Biochemist: The target is an HTH cro/C1-type domain-containing protein from unclassified Flavobacteriaceae.

Target sequence: MMSIHSRIEYIILQEKLSIAAFERQIGVGRNSLSTSLRKQSAISHEVITKIFEHFPRYSLDWILFGNKNPEDIEIEKLSAEIVSIIKQWRDLGAKNI

Starting antibody Fv, each chain numbered sequentially: VH: EVQLVESGAEVVKPGASVKMSCKASGYTFDDYDIHWIKQTPGQGLEWIGAIYEDDGETSYTQKFKVKATLTSDKSSSTAYMQLSSLTSEDSAVYFCARDVFTLLKVMDYWGQGTSVTVSS VL: DIVMTQSPASLTVSLGQRATISCRASKSTGGDDDIGIHWYQQRPGQPPKLLIYLQEVRASGVPARFNGSGSGTDFTLNIHPVEEEDAATYYCQHPGTDPLTFGSGTKLEIK

This is the structural model for those sequences.
């Protein structure tokens, strides 16, 4: 099973960033994530939260637990739900105005 | 552009030491790890070890732990490898390579290689 | 140590045809870090060049005729259609923990 550390490096790879650039983008200290990834030490919930906040297309369930694919099912499902919600809001707003 | 430029070829006698360099340009040197790889005819590619940017630690394949010493100089963006107590089995081409990720071990750019010839 | 076995050791393919190179790991890439394998191309007199990483992702600037696939312990590099500049030795790499290991190489020649 892929570790949380390898899943985080997968995200960094998909975003086409160096680890250092990724640290800067999510707002963590230089080398703090790099050292944790290399040594496979604990990743704090604060760091995981910052990753999800900046790159929400990756499933939090996948990041934390490695369930399913990183984005194929979750992103497609979420995108369809978001589109449906937006259409419902527009339809309600149009009738109320 | 990303470049790794290695020092020139070495012809040395058995028992000597050699120190080769790998000068990086076109990227932030401190953001990436440097790996060293040995290439010989017939044995292909052998990983020697790496020097990690985050804390300066080194890691070596067991057979190279005594043979090789990896260092770096951040101010000159240069990594070094010293080989000691050379024998004819150390005659090879030695590459440095940049590692994009610390766990994925993807070496995306390689130096041109330093040829070492140990002559009897 | 993980042993990477490549086959064939050498391969001669006609221009425009398909070249298939196999790489087998002595252990799956499972464990704690099941990352997949990488492929490198080395033309004569040049250093290795990253070709494919994570078994199937092409490196920047690598043409679509290069395709990687595989699972578990068995991985394949396909080149179709083969072109003159593809004459090289190809190496697979297991990215596992110490030491990193490379396949023995497959020399591709174009006739």
């Amino acid at each position: 099973m892929m570790s949380i550390h390898s899943r985080i490096e997968y995200i960094i790879l998909q975003e086409k960033l160096s680890i250092a650039a990724f640290e800067r983008q999510i707002g963590v200290g230089r080398n703090s994530l790099s050292t944790s990834l290399r040594k496979q030490s604990a990743i704090s919930h604060e760091v995981i939260t910052k990753i999800f906040e900046h790159f929400p297309r990756y499933s939090l369930d996948w990041i934390l637990f490695g369930n399913k694919n990183p984005e194929d099912i979750e992103i497609e499902k979420l995108s369809a739900e978001i589109v449906s919600i937006i259409k419902q809001w527009r339809d309600l707003g149009a009738k109320n105005i | 552009e990303v470049q790794l430029v290695e020092s020139g070829a070495e012809v040395v006698k058995p028992g000597a030491s050699v120190k080769m360099s790998c000068k990086a340009s076109g990227y932030t040197f401190d953001d990436y790890d440097i790996h060293w790889i040995k290439q010989t005819p017939g044995q292909g590619l052998e990983w020697i070890g790496a020097i990690y940017e985050d804390d300066g630690e080194t890691s070596y394949t067991q057979k190279f732990k005594v043979k090789a010493t990896l260092t770096s100089d951040k101010s000159s963006s240069t990594a070094y490898m010293q080989l000691s107590s050379l024998t004819s089995e150390d005659s090879a081409v030695y590459f440095c390579a940049r590692d994009v990720f610390t766990l994925l071990k993807v070496m995306d750019y390689w130096g041109q290689g330093t040829s070492v010839t140990v002559s009897s | 140590d993980i042993v990477m076995t490549q086959s064939p050791a050498s391969l001669t393919v006609s221009l425009g045809q398909r070249a298939t190179i196999s790489c087998r790991a002595s252990k799956s890439t499972g464990g704690d870090d099941d990352i997949g394998i990488h492929w490198y191309q080395q033309r004569p007199g040049q250093p290795p060049k990253l070709l494919i990483y994570l078994q199937e992702v092409r490196a920047s600037g690598v043409p679509a005729r290069f395709n990687g696939s595989g699972s578990g312990t068995d991985f394949t590099l396909n080149i179709h259609p083969v072109e003159e500049e593809d004459a090289a030795t190809y190496y697979c790499q297991h990215p596992g923990t110490d030491p990193l290991t490379f396949g023995s190489g497959t020399k591709l020649e174009i006739k």

Structural biologist: All structures here are computed, and every effect on binding reflects how a prediction rates the interface, not a measurement.

Biochemist: The first mutant combines heavy L104T in CDR-H3 with light G31M in CDR-L1. What do the original residues touch?

Structural biologist: Neither can be assigned a contact, because the starting antibody has no reliable placement on the target. Predicted binding is essentially unchanged, and the placement stays uncertain.

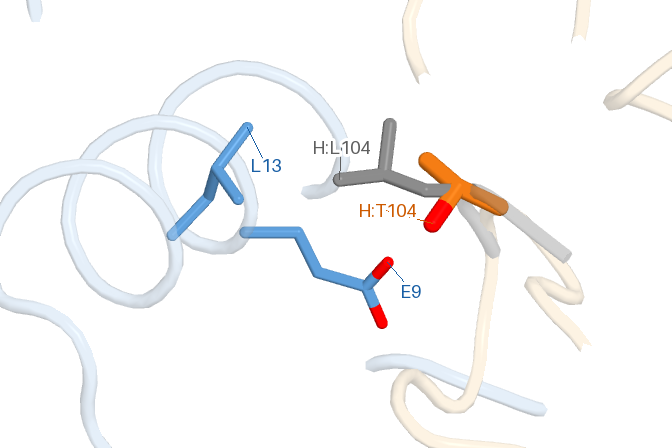
Heavy L104T near target Glu9 and Leu13, with the old side chain gray, the new one orange and target residues blue. Dashes in these pictures mark polar contacts in a single prediction; the text goes by what most predictions agree on, which may be fewer bonds.

Biochemist: What about heavy T102G/light D32V, in those same loops?

Structural biologist: Again, the old residues have no dependable contacts. The mutant scores about level with the baseline, our best design so far. Heavy Gly102 grazes target Glu9, Ile19 and Arg38, and light Val32 forms a main-chain hydrogen bond with target Ser3, but these bring no clear advantage.

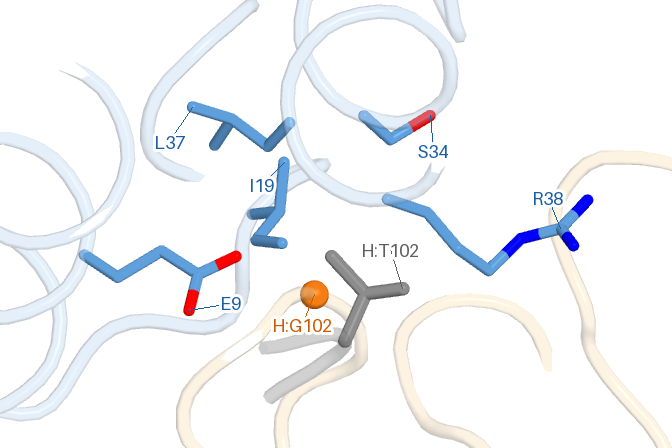
Heavy T102G with target Glu9, Ile19 and Arg38.

Biochemist: And heavy T102V, exchanging that threonine's hydroxyl for a methyl?

Structural biologist: Predicted binding stays about the same. The valine's partners are as uncertain as the threonine's.

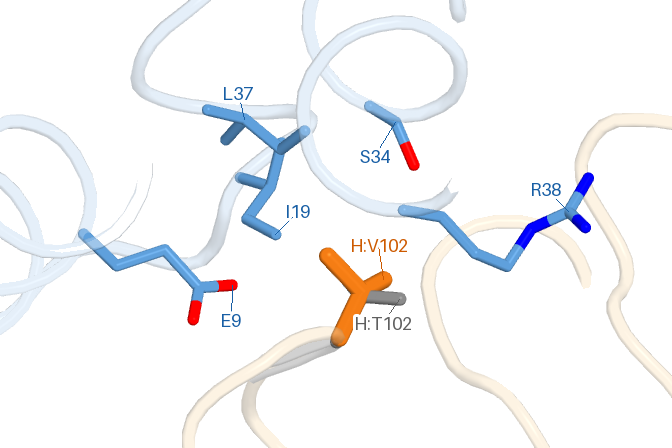
Heavy T102V beside target Glu9, Leu37 and Arg38.

Biochemist: Heavy D55N/light L54D removes a negative charge from CDR-H2 and adds one to CDR-L2. How does it fare?

Structural biologist: Neither original residue has a defined partner. The pair is computed to be unfavorable, and with the docking still unresolved, contacts cannot explain why.

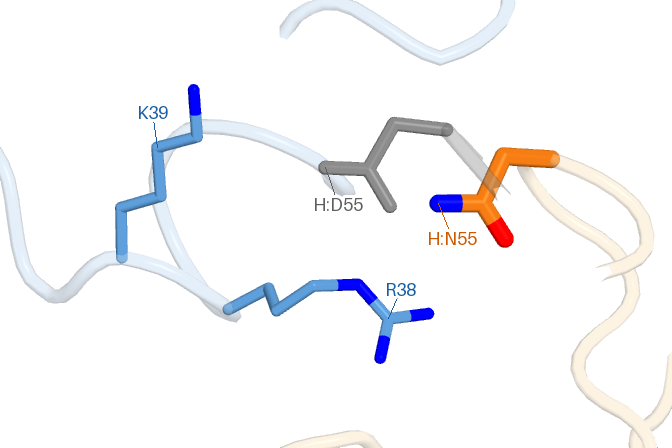
Heavy D55N near target Arg38 and Lys39.

Biochemist: What does light D32S do alone?

Structural biologist: It replaces an aspartate with no established contacts by a smaller, neutral residue. Predicted binding is effectively unchanged, with no trustworthy binding mode emerging.

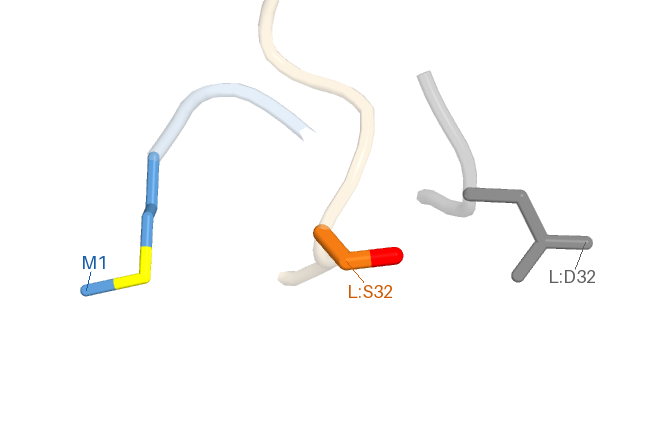
Light D32S near target Met1, with the old binder overlaid on the new pose.

Biochemist: Heavy V100T puts a hydroxyl into CDR-H3, at a valine with no assignable contacts. What happens?

Structural biologist: Predicted binding is greatly improved, and a defined pose appears. Heavy Thr100 rests against target Ser18 and hydrogen bonds to the backbone of target Ile19, where a loop enters a helix. Threonine keeps valine's branched shape but can pair with exposed backbone, which probably anchors CDR-H3. This becomes the baseline.

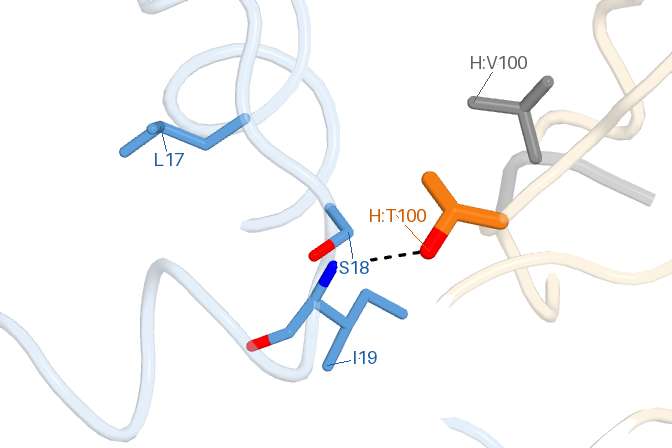
Heavy V100T with target Leu17, Ser18 and Ile19.

Biochemist: On that background, what do heavy E53D/light D33E/light L54W replace?

Structural biologist: Heavy Glu53 forms a salt bridge with target Arg30. Light Asp33 hydrogen bonds to target Ser3 and Ser6, and light Leu54 lies against target Met2 and Tyr10. The mutant is far inferior by the score, and its docking becomes uncertain. Changing the acids' lengths may misplace their carboxylates, or tryptophan may be too bulky; the effects cannot be separated.

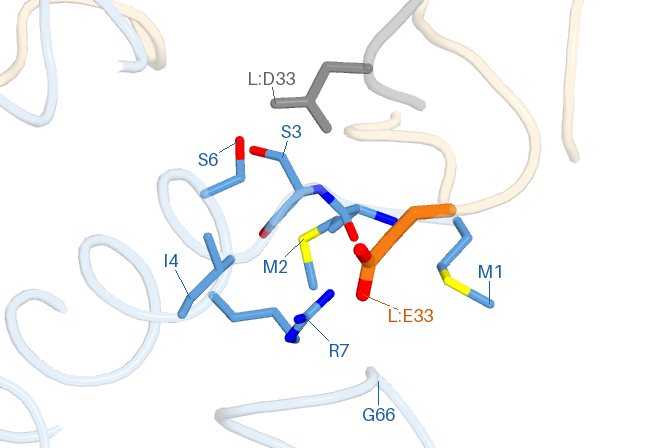
Light D33E near target Ser3 and Ser6, with the mutant overlaid on the earlier pose.

Biochemist: Next is heavy D31S/D54T/F101Y. What are those residues doing?

Structural biologist: Heavy Asp31, in CDR-H1, makes salt bridges with target Arg24 and Arg30 and a hydrogen bond to Ser18. Heavy Asp54 brushes target Arg38, while heavy Phe101 packs against target Glu9, Ile12, Leu13 and Ile19. Predicted binding is sharply reduced, and no reliable pose survives. Losing acids beside arginines could be responsible, as could putting a hydroxyl into a largely hydrophobic patch.

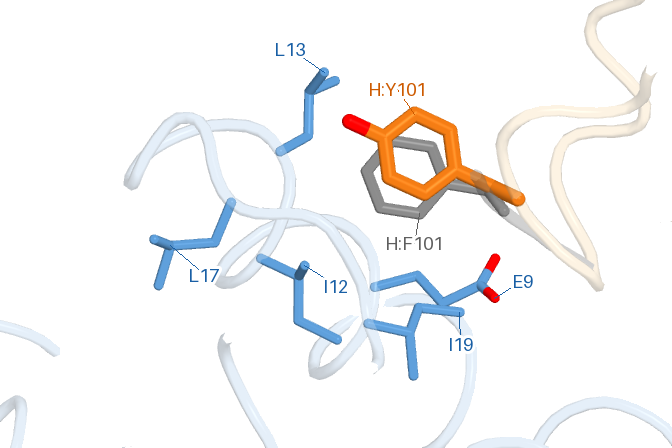
Heavy F101Y with target Glu9, Ile12, Leu13 and Ile19.

Biochemist: What about light G96Y in CDR-L3?

Structural biologist: The glycine makes no persistent target contact. The substitution is computed to be strongly unfavorable, leaving the antibody without a settled position. Contacts offer no explanation, though the loop may need glycine's flexibility or small size.

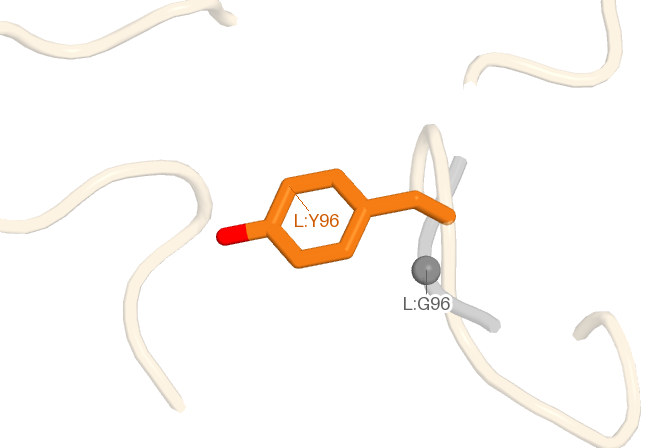
Light G96Y, with the mutant overlaid on the earlier pose and no target residue close enough to draw.

Biochemist: And heavy F101H/L104V?

Structural biologist: Heavy Phe101 covers that hydrophobic patch. Heavy Leu104 lies against target Glu9 and Leu13, and its backbone hydrogen bonds to the glutamate. Predicted binding is much reduced, and the pose is no longer dependable. Histidine is more polar and valine shorter, so either could weaken packing around target Leu13.

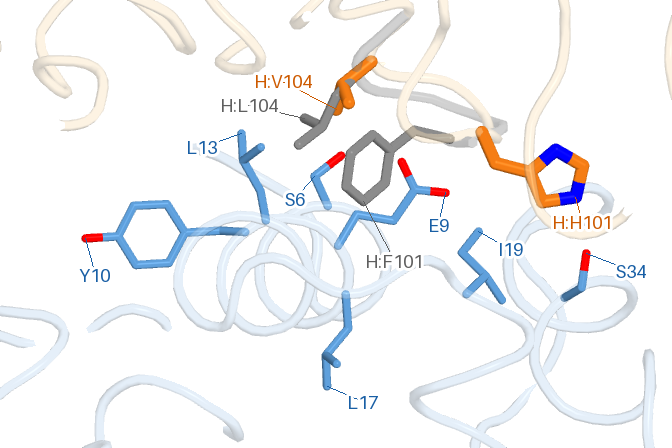
Heavy F101H/L104V near target Glu9, Leu13 and Ile19, with the mutant overlaid on the earlier pose.

Biochemist: How does light G31E/V57T compare?

Structural biologist: Light Gly31 has no lasting contact, and light Val57 in CDR-L2 only skims target Tyr10 and Gln14. The pair is superior by the score and becomes the baseline. Light Glu31 still has no steady partner, and light Thr57 just grazes target Gln14. Contacts don't explain the gain, though more polar residues may suit the interface's wet rim.

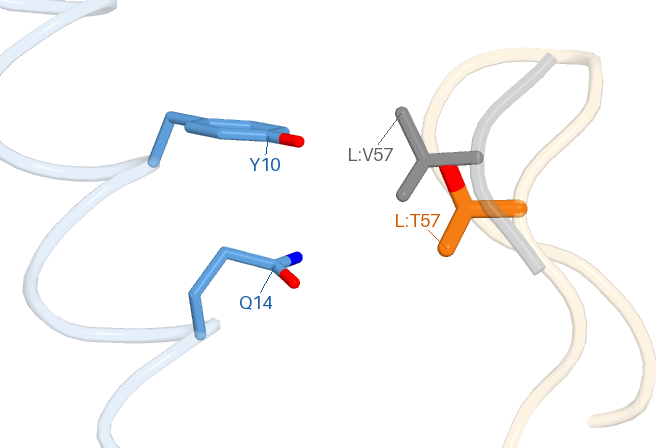
Light V57T with target Tyr10 and Gln14.

Biochemist: What does light D32S do on this baseline?

Structural biologist: The aspartate has no stable contact here, and replacing it reduces predicted binding. Light Ser32 brushes target Met1, heavy Asp54 gains packing on target Asn31, and light Leu54 reaches target Leu13. Those additions don't account for the decline, and we keep the baseline.

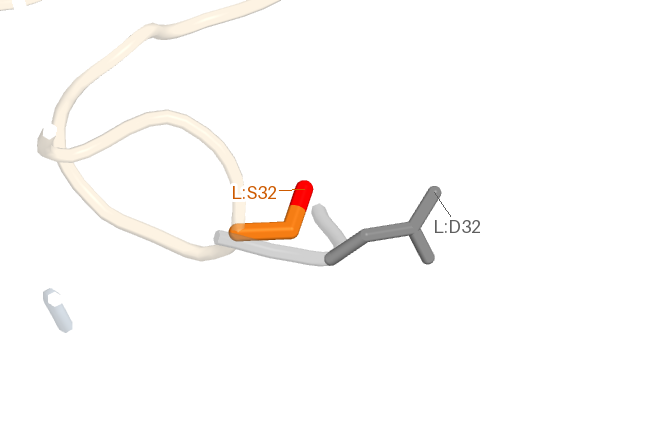
Light D32S, with no target residue close enough to draw.

Biochemist: Heavy L104F enlarges the leucine resting on target Glu9 and Leu13. What is the result?

Structural biologist: It is computed to be highly unfavorable. The ring packs against target Ser6, Glu9 and Tyr10, but the Leu13 contact and the backbone hydrogen bond to Glu9 disappear. CDR-H2 gains contacts, including a salt bridge from heavy Asp55 to target Lys39, while heavy Asp31 stops packing on target Ser18. The larger side chain probably unseats CDR-H3 from the helix.

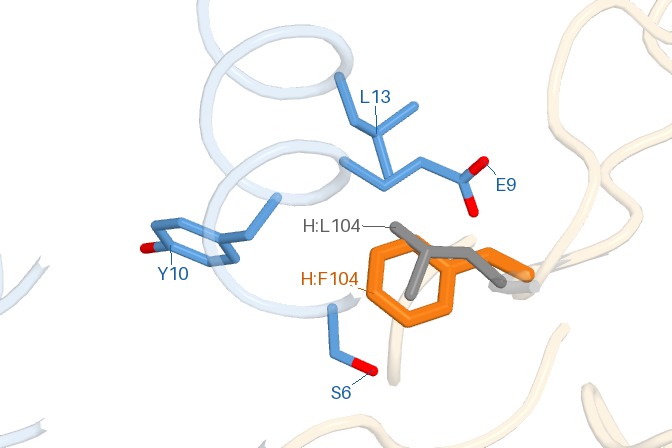
Heavy L104F with target Ser6, Glu9, Tyr10 and Leu13.

Biochemist: What do heavy Y32L/heavy T102Y/light D33L change?

Structural biologist: Heavy Tyr32 leans on target Ser18, heavy Thr102 hydrogen bonds to target Glu9 and the Arg38 backbone, and light Asp33 engages target Ser3 and Ser6. Predicted binding is markedly reduced. Heavy Tyr102 packs widely and hydrogen bonds to target Ser34, but heavy Leu32 hardly reaches target Ser18 and light Leu33 holds no contact. Heavy Thr100 also loses its bond to target Ile19. The lost polar anchors plausibly outweigh the added packing.

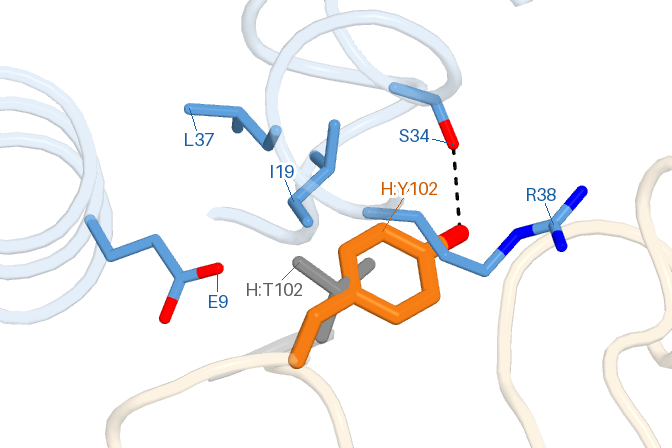
Heavy T102Y with target Ile19, Ser34, Leu37 and Arg38.

Biochemist: And heavy T102V/heavy K105R/light D32S?

Structural biologist: Heavy Thr102 has those hydrogen bonds and packs on target Arg38; heavy Lys105 and light Asp32 lack steady partners. Predicted binding is improved, making this the baseline. Heavy Val102 gives up the hydroxyl's bonds, keeps its backbone bond to target Glu9, and packs against Leu37 as well as Arg38. Heavy Arg105 has no persistent contact, light Ser32 grazes target Met1, and heavy Leu103 leaves target Ser6.

Valine may suit that nonpolar surface once the loop is anchored. Still, it made no difference in the starting antibody, and light D32S alone was neutral or unfavorable, so only the combination earns credit.

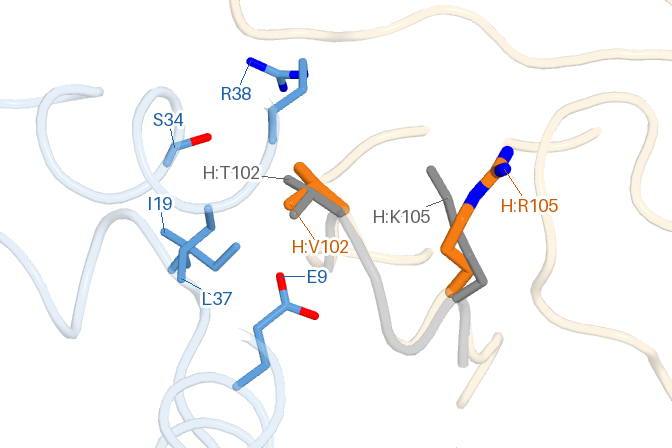
Heavy T102V/K105R with target Glu9, Leu37 and Arg38.

Biochemist: What about heavy M107F/light G96Y, one in each CDR3?

Structural biologist: Neither original residue consistently touches the target. By the score, this mutant is greatly inferior. Heavy Phe107 makes no steady contact, light Tyr96 skims target Met2 and Ser6, and the pose shifts. Heavy Asp55 gains a salt bridge to target Arg38, but heavy Asp31 lets go of target Ser18. The tyrosine is a suspect, given its earlier result alone.

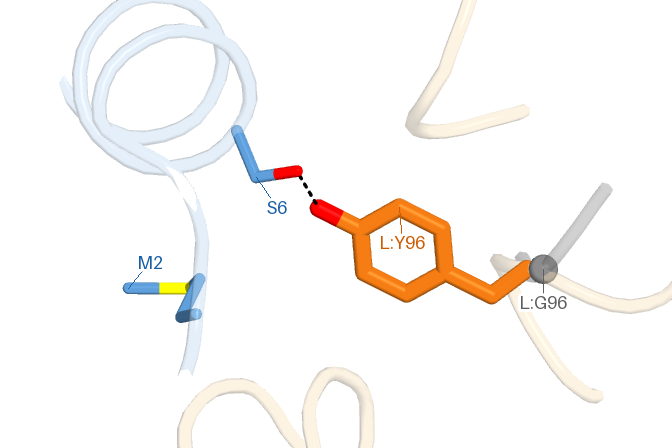
Light G96Y near target Met2 and Ser6, with the old binder overlaid on the new pose.

Biochemist: How about heavy F101I/heavy L103W/light Y53F?

Structural biologist: Heavy Phe101 occupies its hydrophobic patch, and heavy Leu103 packs on target His5, Glu9 and Gln40. Light Tyr53, a framework residue, touches target Leu13 and hydrogen bonds to Gln14. The set is computed to be very unfavorable. Heavy Ile101 keeps the same partners. Heavy Trp103 gains a hydrogen bond to target Ser6 but loses packing on His5 and Glu9, and light Phe53 cannot bond to target Gln14. Either loss could matter, as could a looser fit by isoleucine.

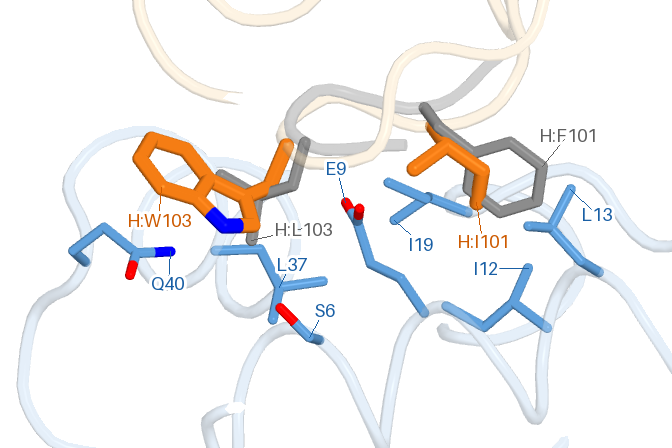
Heavy F101I/L103W with target Ser6, Glu9, Leu13, Ile19 and Gln40.

Biochemist: And heavy D30S/light L54F?

Structural biologist: The backbone of heavy Asp30 hydrogen bonds to target Arg30, and light Leu54 packs against target Tyr10. Predicted binding is substantially reduced. Heavy Ser30 still bonds to the arginine, and light Phe54 touches target Met2 as well as Tyr10, so contacts leave the drop unexplained. Lost negative charge or extra bulk might contribute.

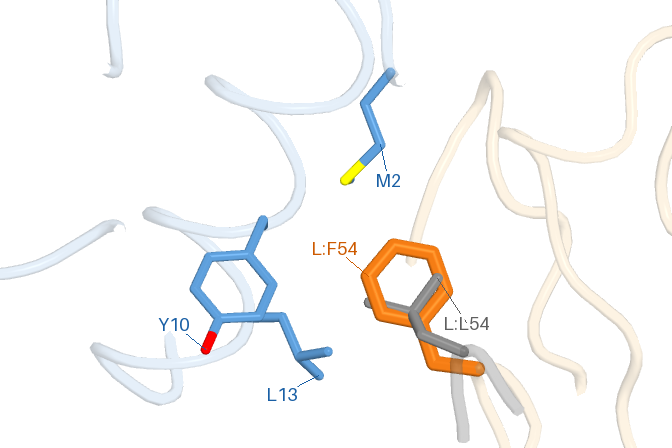
Light L54F with target Met2, Tyr10 and Leu13.

Biochemist: Which design comes out best overall?

Structural biologist: The one carrying heavy V100T/T102V/K105R and light G31E/D32S/V57T. Its predicted binding is greatly improved over the start, and its interface is modelled with confidence.

Final sequence: VH: EVQLVESGAEVVKPGASVKMSCKASGYTFDDYDIHWIKQTPGQGLEWIGAIYEDDGETSYTQKFKVKATLTSDKSSSTAYMQLSSLTSEDSAVYFCARDTFVLLRVMDYWGQGTSVTVSS VL: DIVMTQSPASLTVSLGQRATISCRASKSTGESDDIGIHWYQQRPGQPPKLLIYLQETRASGVPARFNGSGSGTDFTLNIHPVEEEDAATYYCQHPGTDPLTFGSGTKLEIK

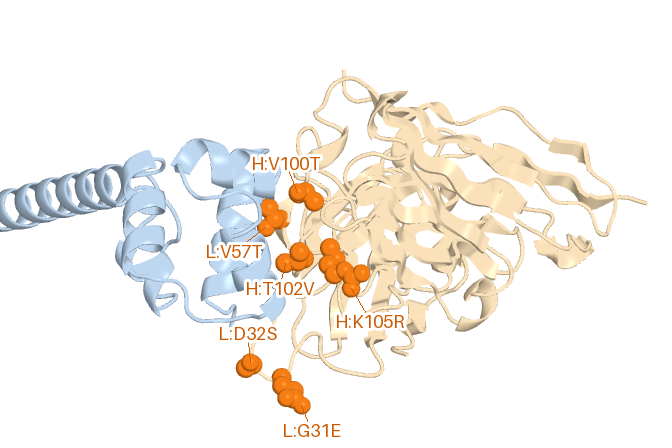
The final complex, with the target pale blue, the binder pale orange and side chains that differ from the start as orange spheres.

Biochemist: So what does this target want from a binder?

Structural biologist: The predictions favor a CDR-H3 anchored by threonine at heavy 100, bonding to the target's Ile19 backbone. That is the clearest single gain. A hydrophobic stretch follows: heavy Phe101 against target Ile12, Leu13 and Ile19, heavy Val102 against target Leu37 and Arg38, leucines at heavy 103 and 104, and heavy Val106 on target Leu13. The backbone of heavy 102 to 104 hydrogen bonds to target Glu9.

Around that core, they favor acids at heavy 31 and 54, facing target Arg24, Arg30 and Arg38. Light Asp33 pairs with target Ser3 and Ser6, light Tyr53 with target Leu13 and Gln14, and light Leu54 with target Tyr10. Support for these is less direct, since they were changed only in combinations.

The predictions disfavor phenylalanine at heavy 104 and tyrosine at light 96, each costly alone. Every mutant replacing heavy Phe101, light Asp33 or light Leu54 also scores worse. Extra contacts from bulky rings do not appear to compensate for disturbing the hydrogen bonds that position the loops.